The target is an HNH domain-containing protein, with this sequence: MPFTETHAAKQLRKQTRREYREQNLPCWLCAQPIDYLAPPNTPNALDIDHAISTKQRPDLELDPTNFRPAHVSCNRARKDNPPHPPLGQNSRRW

The starting nanobody, numbered sequentially along its chain, was: QVQLQESGGGLVQAGGSLRLSCAASGNTSSLYFSGWYRQAPGKEREFVAGIVGDNINYADSVKGRFTISRDNAKNTVYLQMNSLKPEDTAVYYCAAIDFLLARLYWGQGTQVTVSS

Structure prediction before any mutation:
């Protein structure tokens, strides 16, 4: 489970999204800008990622020190894919 | 608070090299991302190179010519720029992120001008 769907977890995710948007944080996987106004689950939208996966450390699932800003597309590509993230970045406009 | 200080910009002829430095000071213990961005006149700011944990990424336009590196003991990030082209002319900004505070820090920018 990437995220527990409790009320507390939803509030934490909402607060985290607000903080990332206010600081305009880029994707931690590709360093390109995130579209914080994009519809949910679109490729350039924010998907809050875990630095250490919840499979490896389920105790860190709701620990904000383990949260990272990512694109939906970048996060999904990593989950479907290999031990190495892509070396190059896709061209995305700021 | 965190301060970022860039250095190493200047004027260079095409084909030349420059090395940019970005020294971080202040409360740097939670910085996790370090990177370089650039903005040419009339263009949007664009990503150049970045380090997140052990991962290094480059924009396609600079791969093979630019190398990012980090000296954690000095809290300093470097950008070695080789085979410079006039298209690399821009203000280069250092950026760092404190993921615990969700805070993005920028340097003041350093001008790089590549003449043909």
């Amino acid at each position: 489970m990437p995220f527990t769907e409790t009320h507390a977890a939803k509030q934490l995710r909402k607060q985290t999204r607000r903080e990332y948007r206010e600081q305009n944080l880029p994707c931690w996987l590709c360093a390109q800008p995130i579209d914080y106004l994009a519809p949910p689950n679109t490729p350039n939208a924010l998907d809050i990622d875990h630095a250490i996966s919840t499979k490896q450390r389920p105790d860190l699932e709701l620990d904000p020190t383990n949260f990272r800003p990512a694109h939906v597309s970048c996060n999904r590509a990593r989950k479907d894919n290999p031990p190495h993230p892509p070396l190059g970045q896709n061209s995305r406009r700021w | 608070q965190v301060q970022l200080q860039e250095s190493g910009g200047g004027l260079v002829q095409a084909g030349g090299s420059l090395r940019l430095s970005c020294a971080a000071s202040g409360n740097t213990s939670s910085l996790y991302f370090s990177g370089w961005y650039r903005q040419a006149p009339g263009k949007e700011r664009e990503f150049v190179a970045g380090i997140v944990g052990d991962n290094i990424n480059y924009a396609d336009s600079v791969k093979g010519r630019f190398t990012i590196s980090r000296d954690n003991a000095k809290n300093t990030v470097y950008l070695q720029m080789n085979s410079l082209k006039p298209e690399d002319t821009a203000v280069y900004y250092c950026a760092a992120i404190d993921f615990l505070l969700a805070r993005l820090y920028w340097g003041q920018g350093t001008q790089v001008t590549v003449s043909s």

All structures and all gains, losses and ties described here were computed rather than measured.

## Candidate 1: four swaps in CDR2 and CDR3

The first candidate combined Y58H, A59L, L100F and A102G. The nanobody's Tyr58 and Ala59 had no steady target contact, while Leu100 lay against the target's Thr65 and Ala102 against its Glu19 and Tyr20. Of the two designs, the starting one was the better predicted binder and remained the current lead. The variant had no reliable pose. A bulky ring at 100 or a more flexible backbone at 102 may have unsettled CDR3, but the swaps could not be separated.

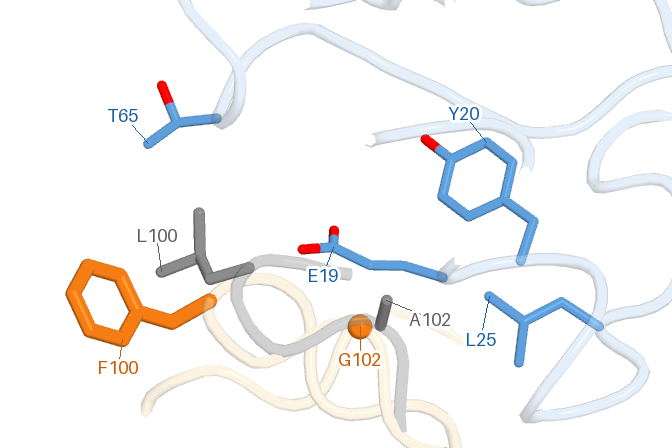
A102G and L100F, laid onto the earlier pose near target Glu19, Tyr20 and Thr65, with old side chains gray, new ones orange and target residues blue. These views use one predicted model apiece and draw its polar contacts as dashes; the description keeps to bonds found in a majority of the models.

## Candidate 2: position 100

L100I changed only the branching of the side chain resting on the target's Thr65. The predicted effect on affinity was beneficial, and this became the current lead. Ile100 still met Thr65, and the pose shifted. Branching nearer the backbone may have steadied the loop, though the contacts alone did not explain the gain.

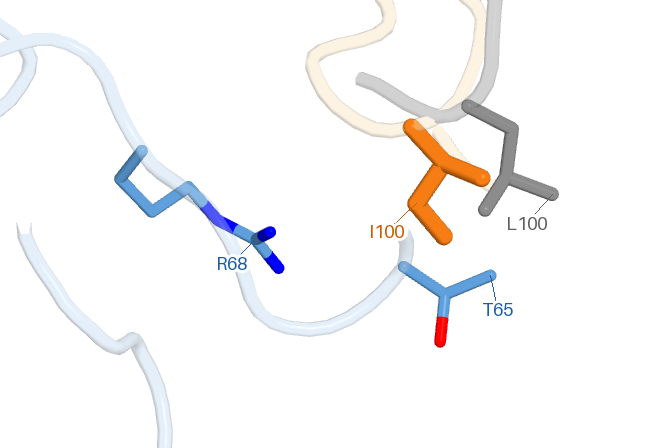
L100I beside target Thr65 and Arg68.

## Candidate 3: positions 32 and 103

Y32N came with R103P. In the shifted pose, Tyr32 of CDR1 had no steady partner, and Arg103 of CDR3 only grazed the target's Gln23. Applied to the current lead, the pair strongly disfavored predicted binding and was dropped. No dependable pose emerged. Since neither old residue touched much, I suspect loop shape, perhaps proline restricting the backbone of CDR3.

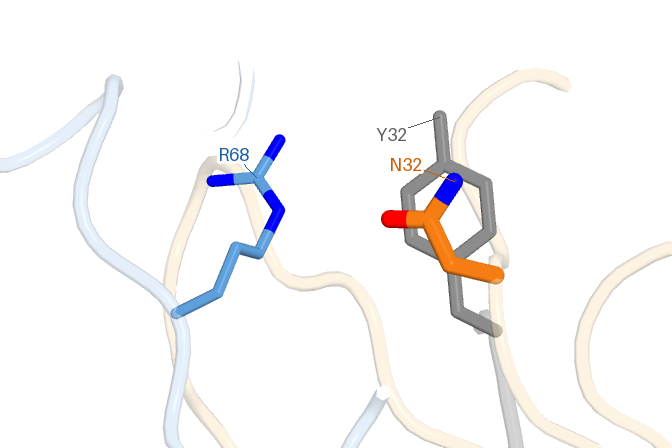
Y32N near target Arg68.

## Candidate 4: swaps in all three loops

Here the swaps were F33M, I51W, I97G and I100L. Phe33 sat on the target's Ala31, Ile97 on its Leu25 and Pro26, and Ile100 on its Thr65; Ile51 made no lasting contact. The current lead was expected to bind better than this variant and was retained. The complex could not be modelled with confidence. Undoing L100I probably contributed, and the other swaps may have eroded nonpolar packing or crowded CDR2.

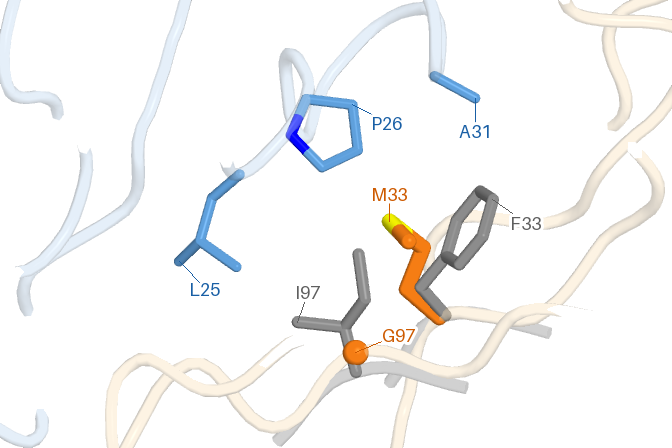
F33M and I97G with target Leu25, Pro26 and Ala31.

## Candidate 5: positions 103 and 104

R103K and L104F altered neighbors in CDR3. Arg103 brushed the target's Gln23, and Leu104 hydrogen-bonded to that residue through its own backbone. The computed effect on affinity was severely detrimental, so the current lead stood. The variant's placement was uncertain. Lysine preserves the charge, making the rigid ring at 104 the likelier suspect, though it was not tested alone.

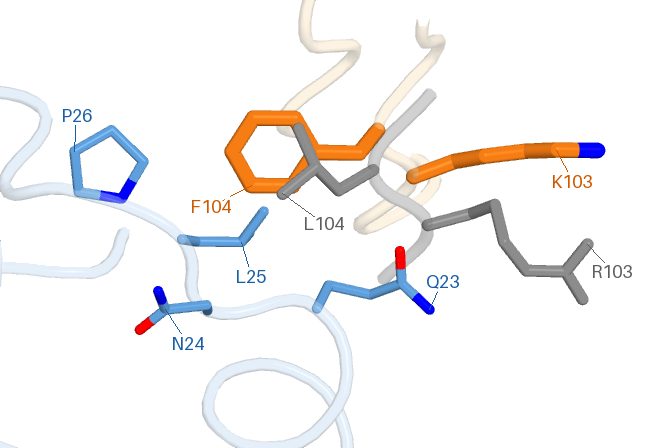
L104F and R103K alongside target Gln23, Asn24, Leu25 and Pro26.

## Candidate 6: positions 57 and 99

This candidate paired N57R with F99I. Asn57 in CDR2 rested on the target's Cys30, while Phe99 in CDR3 spanned its Trp28, Arg68 and Pro69. Together the swaps weakened predicted binding and were set aside. There was no trustworthy pose to inspect. Isoleucine probably could not cover what a flat aromatic ring had, and arginine may have been too long for position 57.

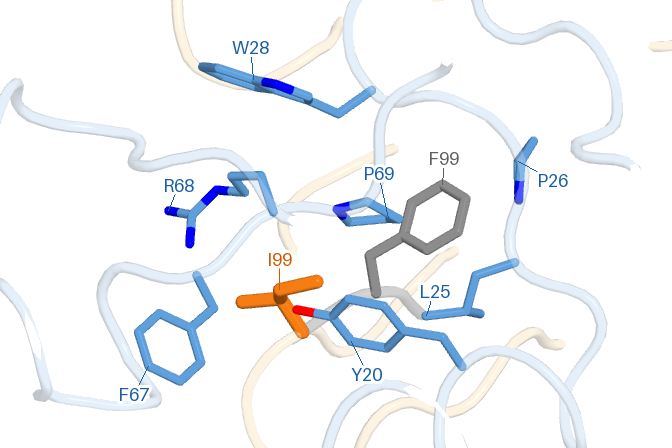
F99I among target residues including Trp28, Arg68 and Pro69.

## Candidate 7: position 97

I97L exchanged one isomer for another where CDR3 met the target's Leu25 and Pro26. Between the two designs, the current lead was by far the better predicted binder, and it stayed. The leucine variant found no convincing pose. With size and hydrophobicity essentially unchanged, shape was the likely cause: leucine carries its fork farther out, where room may have been scarce.

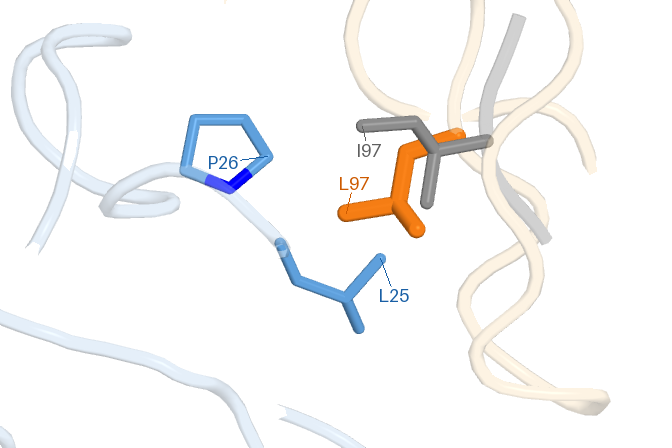
I97L facing target Leu25 and Pro26.

## Candidate 8: positions 55 and 97

N55R was combined with I97A. Asn55 in CDR2 scarcely reached the target's Leu29, and Ile97 lay on its Leu25 and Pro26. The expected effect on affinity was highly beneficial, and the variant became the current lead.

Arg55 hydrogen-bonded to the backbone of Leu29, and Ala97 kept contact with Pro26. The pose shifted, letting the nanobody's Tyr32 hydrogen-bond to the Pro26 backbone and pack against Pro26 and Pro69, while Phe99 came off Trp28 and Pro69. Arginine's reach and the room freed by alanine plausibly allowed a better seating, but neither swap could take the credit alone.

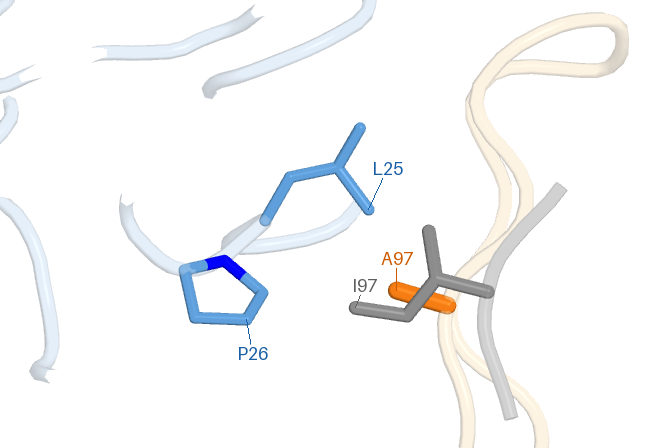
I97A facing target Leu25 and Pro26.

## Candidate 9: position 104

L104P replaced the residue whose backbone hydrogen-bonded to the target's Gln23. On the current lead, this swap was predicted to hurt binding badly, and it was discarded. No pose was well supported. Proline lacks an amide hydrogen and restricts the backbone, and either feature could have broken that bond.

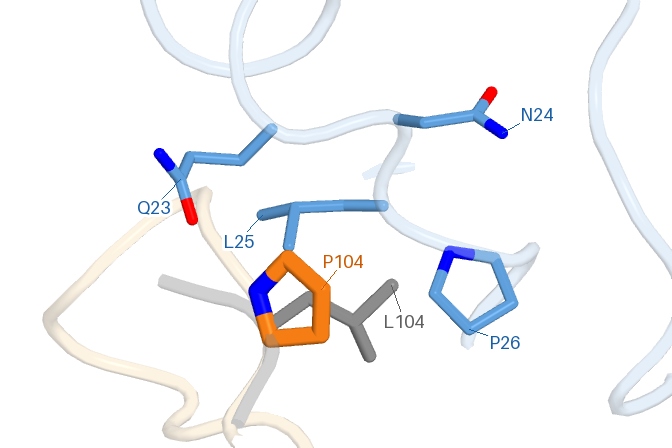
L104P laid onto the earlier pose, beside target Gln23, Leu25 and Pro26.

## Candidate 10: positions 32, 50, 57 and 104

Y32I, G50I, N57D and L104E went in together. Tyr32 hydrogen-bonded to the target's Pro26 backbone and touched Pro26, Trp28 and Pro69, while Gly50 just skimmed its Ala31. Asn57 hydrogen-bonded to the target's Gln32 and Cys30 backbone, and Leu104 to its Gln23. The current lead was the much stronger predicted binder and kept its place.

The variant could not be placed reliably. Aspartate cannot donate side-chain hydrogen bonds as asparagine does, isoleucine may not fit at 50, and glutamate would put a charge near the target's nonpolar Leu25 and Pro26. Any of these could have mattered.

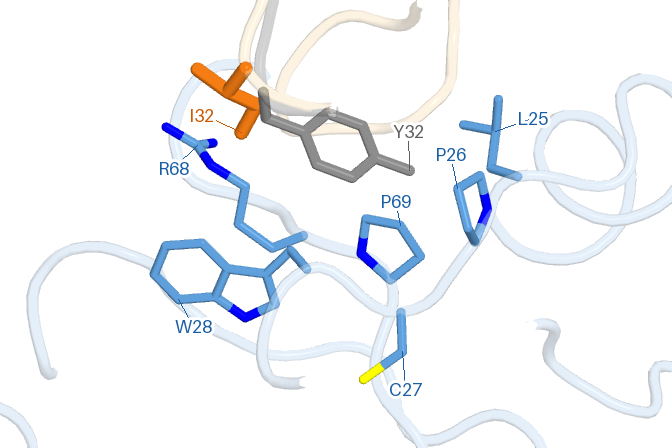
Y32I laid onto the earlier pose, near target Pro26, Trp28 and Pro69.

## Candidate 11: positions 32, 53, 103 and 104

Next came Y32M, G53D, R103K and L104M. Tyr32 still engaged the target's Pro26, Trp28 and Pro69, and Gly53 had no steady partner. Arg103 leaned on the target's Gln23, to which the Leu104 backbone was hydrogen-bonded. The modelled effect on affinity was favorable, making this the current lead.

Met104 kept that hydrogen bond and also packed on Leu25 and Pro26. Met32 retained only Trp28, while Asp53 and Lys103 made glancing contacts. As the pose shifted, the nanobody's Phe99 gained Leu25 and Pro26, and its framework Arg70 reached the target's Trp94. Asn57 lost its hydrogen bond to Gln32, and Ala97 left Pro26. Flexible methionine may suit 104 better than a stiff ring, which would fit R103K being tolerated here but not alongside L104F.

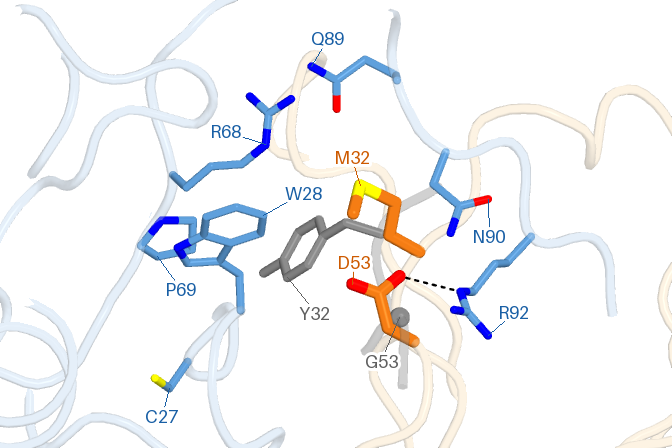
Y32M and G53D with target Trp28, Pro69 and Asn90.

## Candidate 12: four swaps in CDR1 and CDR2

This set comprised F33L, S34G, G50P and D53Q. Phe33 covered the target's Pro26 and Ala31, and Ser34 both touched and hydrogen-bonded to its Trp94. Gly50 and Asp53 lightly met its Ala31 and Asn90, respectively. The combination sharply disfavored predicted binding and was not kept. It gave no credible pose. Losing the ring at 33 may have cost packing, and glycine at 34 or proline at 50 may have disturbed the fold.

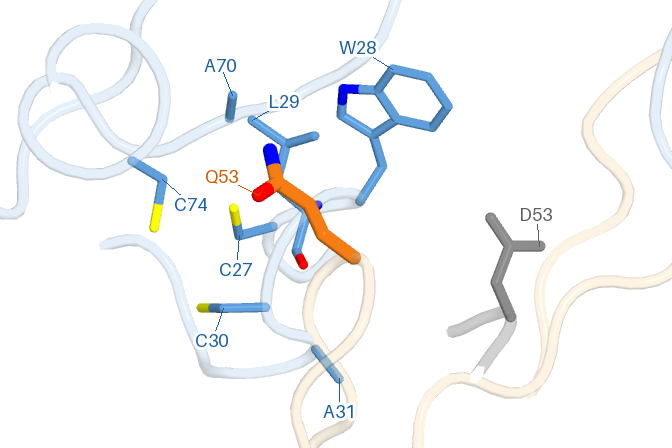
D53Q laid onto the earlier pose, near target Trp28, Leu29 and Ala31.

## Candidate 13: positions 99 and 100

F99P and I100P placed consecutive prolines in CDR3. Phe99 by now touched the target's Leu25, Pro26, Trp28, Arg68 and Pro69, and Ile100 its Thr65. Of the two designs, the current lead had the better computed binding and was retained.

Pro99 held only Arg68 and Pro69, while Pro100 met Thr65 and Arg68. The nanobody's Met32, Ala102 and Met104 picked up Arg68, Glu19 and Gln23, respectively. Those additions apparently did not repay the loss of the ring's broad hydrophobic coverage.

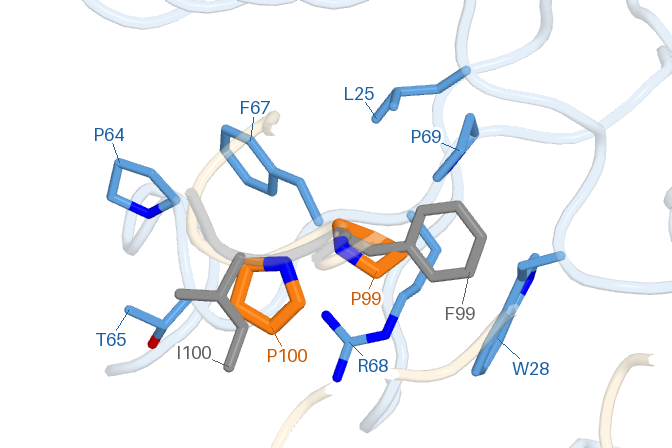
F99P and I100P near target Trp28, Thr65, Arg68 and Pro69.

## Candidate 14: positions 34 and 95

S34W was paired with A95S. Ser34 touched and hydrogen-bonded to the target's Trp94, whereas Ala95 had no stable contact. Essentially no effect on affinity was expected, and the current lead stayed. Neither new residue engaged the target steadily; the nanobody's Arg70 also lost Trp94, and its Met32 lost Trp28. Trp94 ends the target sequence and may be mobile, so these contacts with it perhaps contributed little.

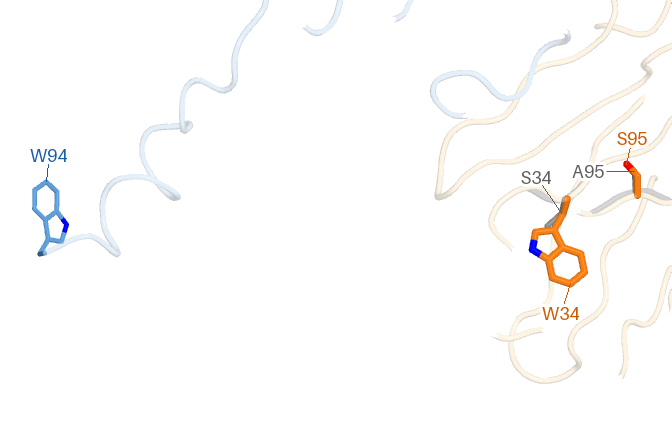
S34W and A95S with target Trp94.

## Candidate 15: positions 29, 52, 96 and 100

The swaps were S29H, V52F, A96F and I100D. Ser29 grazed the target's Ser91, Val52 sat on its Trp28 and Ala31, Ala96 on its Trp94, and Ile100 on its Thr65. Applied to the current lead, they lowered predicted affinity and were left behind.

The pose shifted, and Asp100 formed a salt bridge with the target's Arg68. His29 and Phe96 had no steady partners, and Phe52 kept only Trp28. Met32, Arg70 and Met104 came away from Trp28, Trp94 and Pro26, respectively. The salt bridge seemingly could not offset so much lost packing.

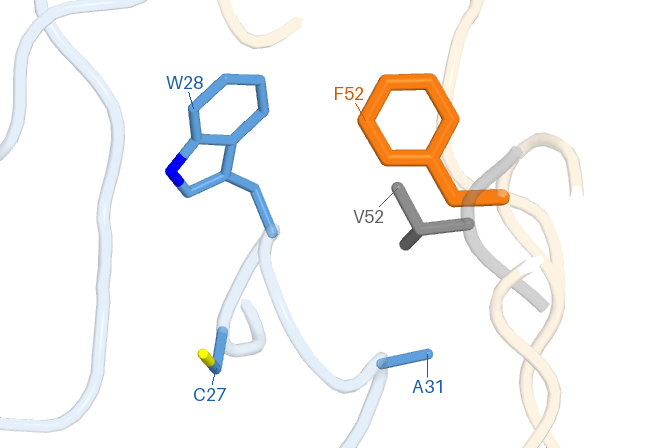
V52F beside target Cys27, Trp28 and Ala31.

## Candidate 16: position 102

A102D changed the small CDR3 residue lying on the target's Tyr20. Neither design was clearly the better predicted binder, so the current lead stood. Asp102 still touched Tyr20 but sat close to the like-charged target Glu19. Solvent exposure may have softened the repulsion.

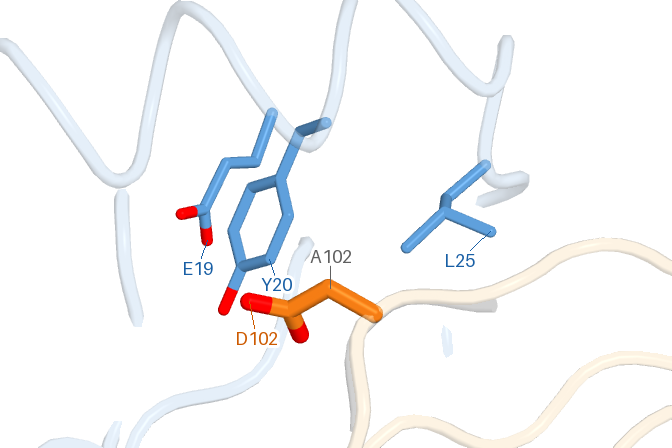
A102D near target Glu19, Tyr20 and Leu25.

## What the predictions favor

The best design was candidate 11, carrying Y32M, G53D, N55R, I97A, L100I, R103K and L104M. It had a confidently modelled interface and far better predicted binding than the start.

Its sequence was: QVQLQESGGGLVQAGGSLRLSCAASGNTSSLMFSGWYRQAPGKEREFVAGIVDDRINYADSVKGRFTISRDNAKNTVYLQMNSLKPEDTAVYYCAAADFILAKMYWGQGTQVTVSS

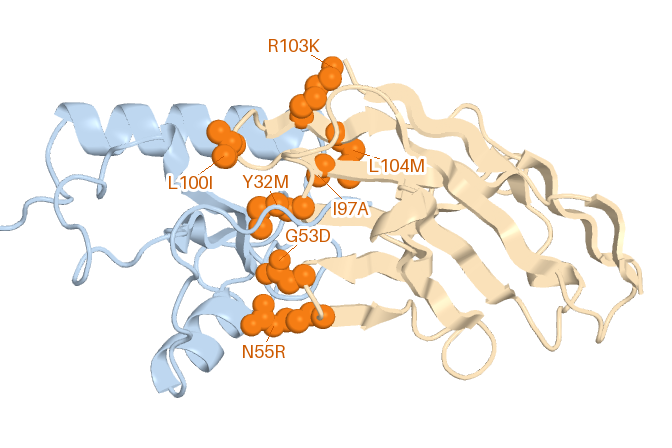
The whole final complex, with the target pale blue, the nanobody pale orange and side chains that differ from the start as orange spheres.

The predictions favor nonpolar coverage of the target's Leu25, Pro26, Trp28, Ala31 and Pro69. In the nanobody, that meant aromatic rings at 99, 33 and framework position 47, valine at 52, and flexible methionines at 32 and 104. Isoleucine was preferred to leucine at 100, against Thr65, and alanine at 97 did well in combination with Arg55.

They also favor hydrogen bonds around that patch: Arg55 and Asn57 to the target backbone at Leu29 and Cys30, and the backbone of 104 to Gln23. Contacts with the target's Trp94 appeared less important, and position 102 tolerated an acid.

The clearest things to avoid are leucine at 97 and proline at 104, each strongly disfavored on its own. Replacing Phe33, Asn57 or Phe99, filling the space at Gly50, or putting a ring or an acid at 104 also looked unfavorable, though only in combination with other swaps.